# Fitting a minibinder to an Rrf2 family regulator

This site on an Rrf2 family transcriptional regulator from Chitinophagaceae poses a mixed chemical problem. Nonpolar and aromatic groups lie among acidic and basic side chains, so a binder must cover the former while accommodating the charges of the latter. All structures and outcomes here are computed predictions, untested by experiment.

Target: MIFSKSSGYAIRAILYLALINNEKSKVRVDDISRELMVPKHFLSKVLKKLVKKGVLDSTKGPYGGFSLNKETLSITLFDLVALTNGELQFDNCVLRLKKCNPSHPCPLHEKMVSFKQDLQRTLMNTSIGDLLNPEQPEFIKSIATI

Starting binder, 70 residues: SMEAVIALARSLNDDDFHRLFAALEFKRDGLYPASPRGREIQRIFAPFSPDELERLVAAFIEILEERERQ

Predicted structure:
């Protein structure tokens, strides 16, 4: 809900590439698609956008594929969401009314504004690399889970 | 039938649709998903010919693009 589908798959793809980087630095979209169970048609669009924006590298040829670069793991979650054309998915009212209107706020509006600002600040201060915490092995396992 | 599979695809949430679409692509390409659940989902496409699989892929691309516009 907070992340768009594109942003979520971008994060998972980068984490997967990072997890296997010691064994395979260049990974074909077919292998990423197979591991994440995400259609190549959709995943290819996401990964190519990340390459265009300098977040990933790609190499052509039979030994080619997508790879990390020195900037990949330092990108913030906030910037990654922006790069994948996602808006944070909490701009809508949590009561599922029409988009919140500051002129006629629902009873939760002011409390939700503070929560949204804190979430945005957290995402601005969290890099993708911060998610690769070896102290949290159950999260690491969930990256490739269907 | 192809119509039944397309109707199923349109009824699924985005996560399940993406999994179904990935399984279709693997079947078309003669590949297998990494997980047992992915392989189970792929069996939905076992009765279809190569020509039928390509038509399903085209239909699923249309569904995906419709969902992305929302």
């Amino acid at each position: 809900m907070i992340f768009s589908k594109s942003s979520g798959y971008a994060i998972r793809a980068i984490l997967y590439l990072a997890l296997i980087n010691n064994e395979k630095s260049k990974v074909r979209v077919d292998d990423i698609s197979r591991e994440l169970m995400v259609p190549k048609h959709f995943l290819s669009k996401v990964l190519k956008k990340l390459v265009k924006k300098g977040v990933l590298d790609s190499t052509k040829g039979p030994y080619g594929g997508f790879s990390l670069n020195k900037e990949t793991l330092s990108i913030t979650l906030f910037d990654l969401v922006a790069l994948t054309n996602g808006e944070l998915q909490f701009d809508n009212c949590v009561l599922r009314l029409k988009k919140c209107n500051p002129s006629h706020p629902c009873p939760l509006h002011e409390k939700m504004v503070s929560f949204k600002q804190d979430l945005q600040r957290t995402l601005m201060n969290t890099s993708i690399g911060d998610l690769l915490n070896p102290e949290q092995p159950e999260f690491i396992k969930s990256i490739a889970t269907i | 039938s192809m119509e039944a599979v397309i109707a199923l695809a349109r009824s699924l949430n985005d996560d399940d649709f993406h999994r179904l679409f990935a399984a279709l692509e693997f079947k078309r390409d003669g590949l297998y998903p990494a997980s047992p659940r992915g392989r189970e989902i792929q069996r939905i496409f076992a009765p279809f010919s190569p020509d039928e699989l390509e038509r399903l892929v085209a239909a699923f691309i249309e569904i995906l693009e419709e969902r992305e516009r929302q």

Mutations always refer to the binder. Each round modifies the current lead, the best design so far, and is compared with it.

## Round 1

Q: How do H18Y and L31R together change predicted binding?

A: They boost it, and both are kept. On helix 2, Y18 covers the target's K5, Y9, P39 and F42 as histidine did, but loses the hydrogen bond to Y9. In the loop, L31 had no steady contact, whereas R31 forms a salt bridge with the target's D30, despite nearing its positive R34. That bridge may help, but neither mutation is tested alone.

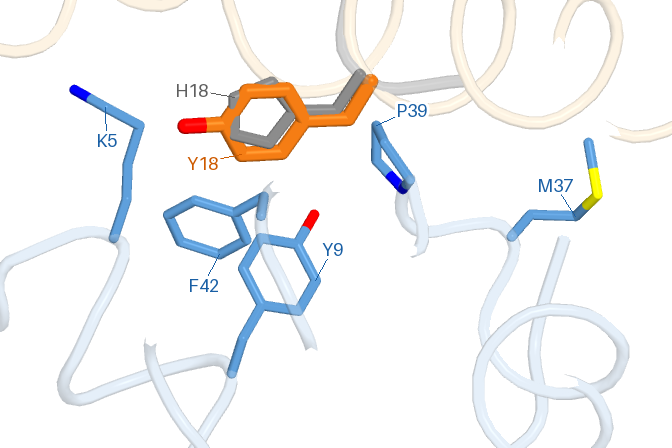
H18Y beside the target's K5, Y9, M37, P39 and F42, with the old side chain gray, the new one orange and target residues blue. These views use one predicted model apiece and draw its polar contacts as dashes; a bond that most other predictions lack is treated as absent in the text.

## Round 2

Q: E25Q would impair recognition of the target. True?

A: True; predicted recognition is far worse. E25, on helix 2, hydrogen-bonds to the target's backbone at K40 and H41, while glutamine keeps only the K40 bond. A carboxylate can accept hydrogen bonds at both oxygens, which probably suits neighboring backbone NH groups better than an amide does.

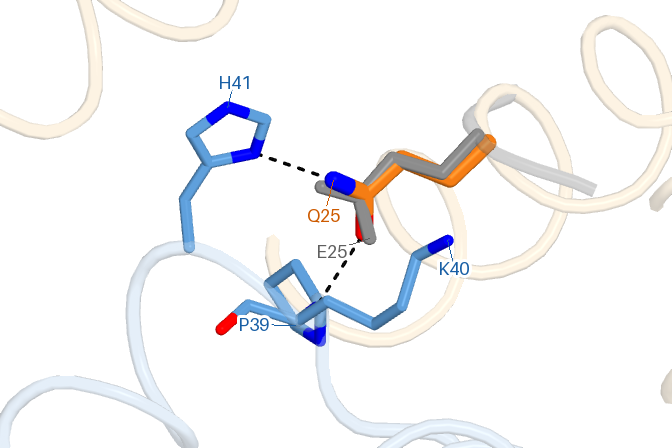
E25Q with the target's P39, K40 and H41.

## Round 3

Q: Do F21L and A34E weaken or strengthen the binder's grip?

A: They are predicted to weaken it greatly, leaving no reliable binding arrangement. In the lead, F21 on helix 2 rests against the target's P39 and H41, and loop residue A34 against its R34. Either substitution could be responsible.

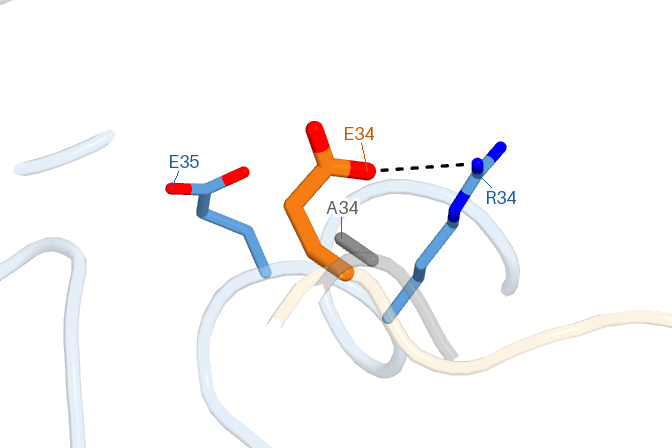
A34E with the target's R34 and E35.

## Round 4

Q: Where does A34D stand relative to the current lead?

A: Behind it in predicted binding. Aspartate keeps alanine's contact with the target's R34 and adds a salt bridge to it, but also approaches the target's negative E35. Repulsion may outweigh the new attraction.

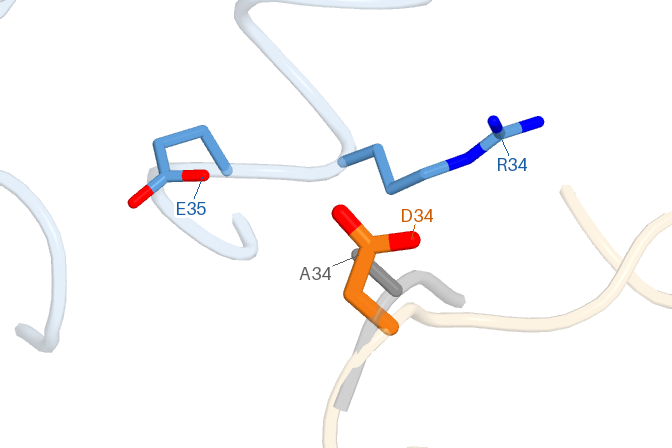
A34D with the target's R34 and E35.

## Round 5

Q: Is L64D worth pursuing for binding?

A: Yes, it is predicted to bind better and becomes the lead. This helix 4 position trades packing against the target's F42 for a salt bridge with its K5. That lysine also gains a hydrogen bond from the binder's Y18 and loses its bridge to the binder's D14. An acid near K5 seems more useful here than leucine's nonpolar contact.

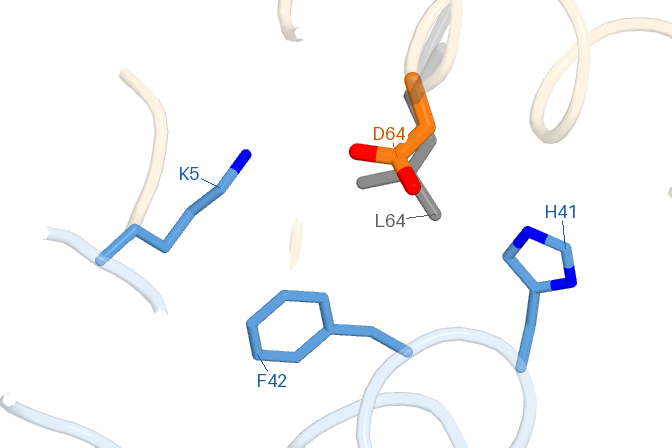
L64D with the target's K5, H41 and F42.

## Round 6

Q: What do F21M and A34S do to predicted binding?

A: They erode it. Methionine preserves phenylalanine's contacts with the target's P39 and H41, but serine only grazes the target's R34 and E35, where alanine sat snugly. The looser loop contact is a possible cause, though this pair cannot establish it.

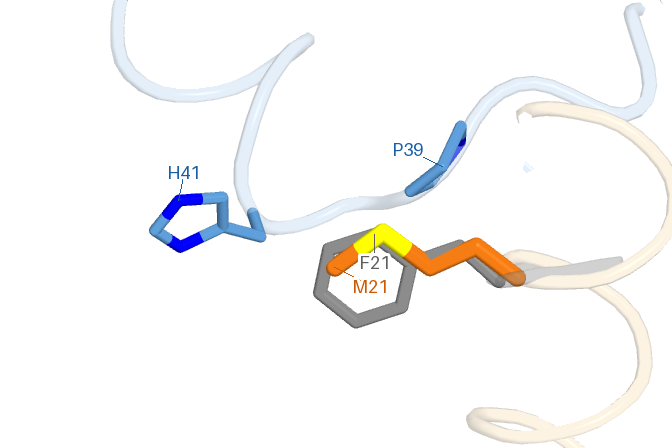
F21M with the target's P39 and H41.

## Round 7

Q: R19E with F21I would impair recognition. True?

A: True, and severely: the prediction yields no trustworthy complex. R19, on helix 2, had lain against the target's M37 and I146, and F21 against its P39 and H41. One mutation reverses a charge and the other swaps a flat ring for a branched chain, and their effects cannot be separated.

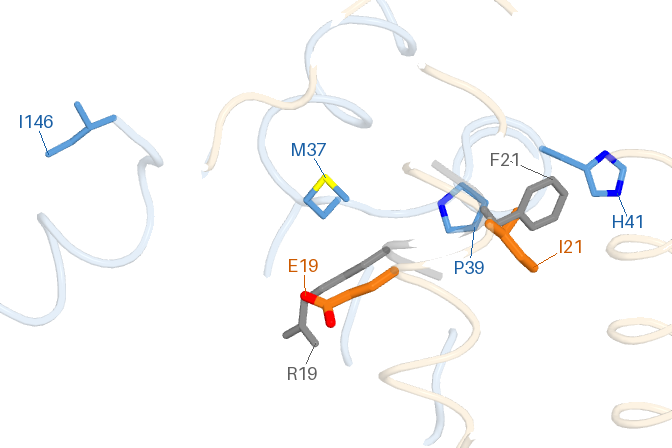
F21I and R19E with the target's M37, P39, H41 and I146.

## Round 8

Q: Do F21Y and I61E tighten or loosen the grip?

A: They loosen it sharply in the prediction. Tyrosine still meets the target's P39 and H41, but glutamate gives up the contact that I61, on helix 4, made with H41. The binder's Y18 also slips off the target's Y9 and F42. New contacts elsewhere apparently fail to compensate, and either mutation may contribute.

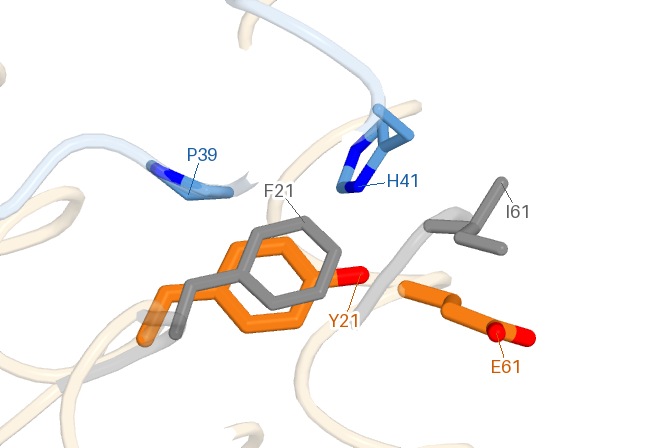
F21Y and I61E with the target's P39 and H41.

## Round 9

Q: How does the D15Q and R37K variant compare with the current lead?

A: It is about level in predicted binding, so the lead stays. On helix 2, glutamine loses aspartate's hydrogen bond to the target's Y9. On helix 3, lysine touches the target's I146 as arginine did. The lost bond appears dispensable in this setting.

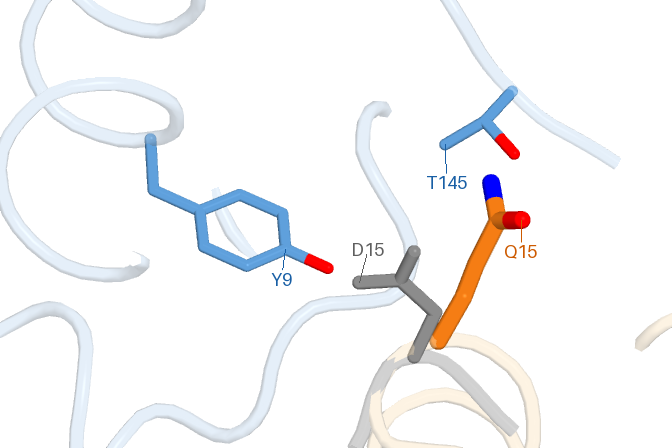
D15Q with the target's Y9 and T145.

## Round 10

Q: Is A23V with E25V worth pursuing?

A: No, predicted binding is far worse, with no dependable placement on the target. A23, on helix 2, had only brushed the target's M37. Valine at 25 cannot make glutamate's hydrogen bonds to the target's backbone, which fits round 2, although added bulk at 23 may also matter.

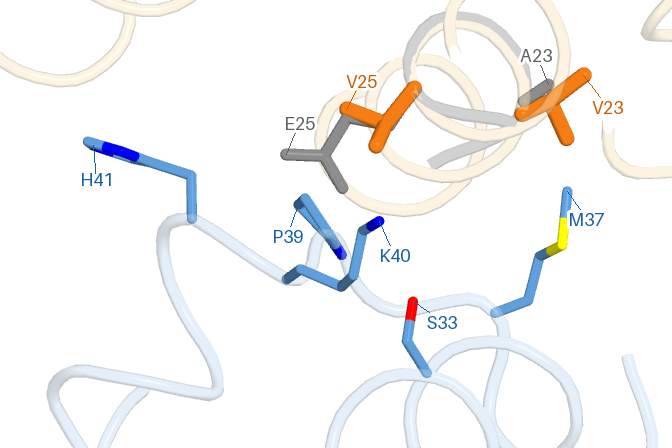
E25V and A23V laid onto the earlier design's pose, with the target's S33, M37, P39, K40 and H41.

## Round 11

Q: How do Y18H and F26L change predicted binding?

A: They improve it, and both carry forward. Histidine lets go of the target's K5 but regains the hydrogen bond to Y9, still touching P39 and F42. On helix 2, L26 keeps phenylalanine's contact with the target's R34 but not S33. The target's K5 now bridges to the binder's D14 instead of D64. The restored hydrogen bond may help, but neither mutation can claim the gain alone.

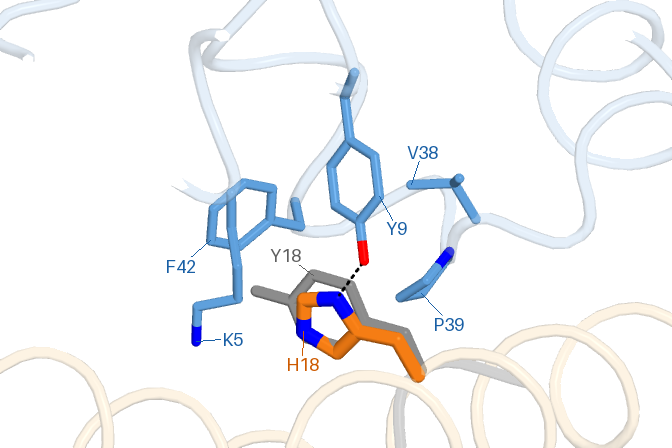
Y18H with the target's K5, Y9, V38, P39 and F42.

## Round 12

Q: I61V would impair recognition. True?

A: Not true; predicted recognition holds about steady, and I61 stays. Valine is one carbon smaller yet still reaches the target's H41, so either nonpolar side chain seems sufficient.

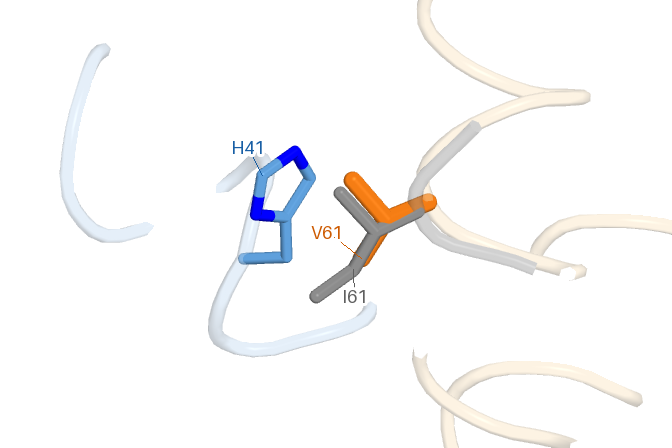
I61V with the target's H41.

## Round 13

Q: Does R28K weaken or strengthen the grip?

A: Neither; the modelled grip is essentially unchanged, and R28 stays. On helix 2, arginine sits near the target's positive K40, whereas lysine makes no lasting contact. That like-charge pairing seems to cost little.

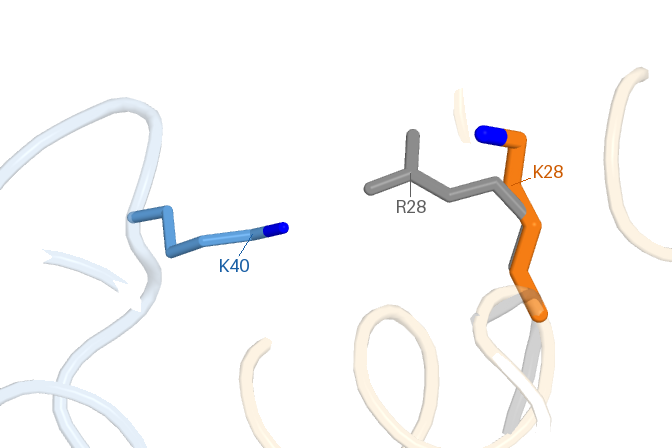
R28K with the target's K40.

## Round 14

Q: Where does F21M alone stand against the current lead?

A: Roughly level in predicted binding, so F21 remains. Methionine covers the target's P39 and H41 too, suggesting that a ring is not essential. This points toward A34S as the problem in round 6, although the lead has since changed.

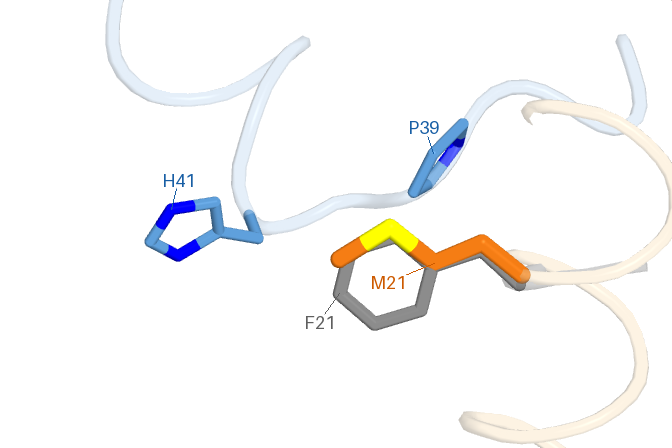
F21M with the target's P39 and H41.

## Round 15

Q: Is F21I with R31E worth pursuing?

A: No, it is predicted to bind worse. Isoleucine retains contact with the target's P39 and H41. The binder's R31 had been bridging to the target's D31; glutamate instead pairs with the target's K40 and lies near its negative D30. An acid may suit this acidic patch poorly, but isoleucine's shape could also be at fault.

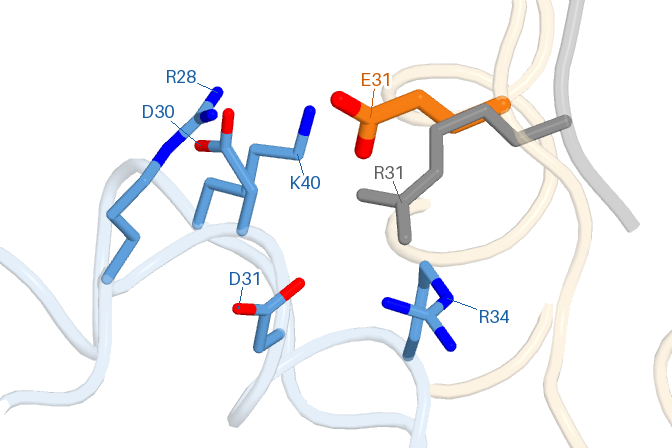
R31E with the target's R28, D30, D31, R34 and K40.

## Round 16

Q: What do A34Y and E65W do to predicted binding?

A: They reduce it. Tyrosine extends alanine's contact with the target's R34 to E35. On helix 4, E65 skimmed the target's H41 and K45, while tryptophan finds no steady partner. The binder's R19 and R37 both lose the target's I146, so the added bulk may shift the fit, through either mutation.

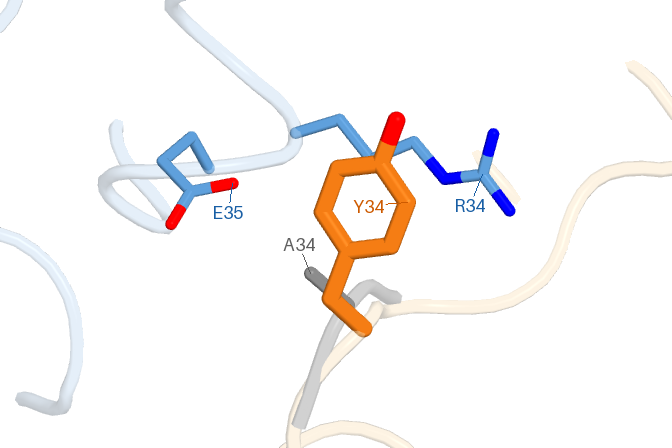
A34Y with the target's R34 and E35.

## What the target wants

The best design comes from round 11. It carries F26L, L31R and L64D relative to the start and is predicted to bind far better, with a confidently modelled interface.

Final binder: SMEAVIALARSLNDDDFHRLFAALELKRDGRYPASPRGREIQRIFAPFSPDELERLVAAFIEIDEERERQ

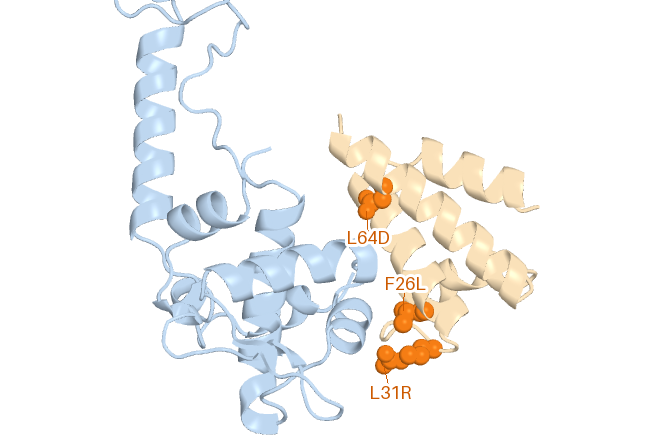
The final complex, with the target pale blue, the binder pale orange and side chains that differ from the start as orange spheres.

The predictions favor an interface built on helix 2, with glutamate at 25 meeting the target's backbone at K40 and H41. Around it, H18, F21 and A22 cover the target's P39 and its neighbors. Phenylalanine or methionine serves at 21, and isoleucine or valine at 61, beside the target's H41.

At the edges, the predictions favor acids near the target's K5. L64D helps when introduced, although the binder's D14 and E68 make the final bridges. The best design also places R31 by the target's D30 and D31, and L26 against its R34, though neither choice is isolated.

The predictions argue against replacing E25, even with glutamine, and against aspartate at 34. Alanine is the safest choice there, since every variant replacing it falls behind, even one that adds a salt bridge.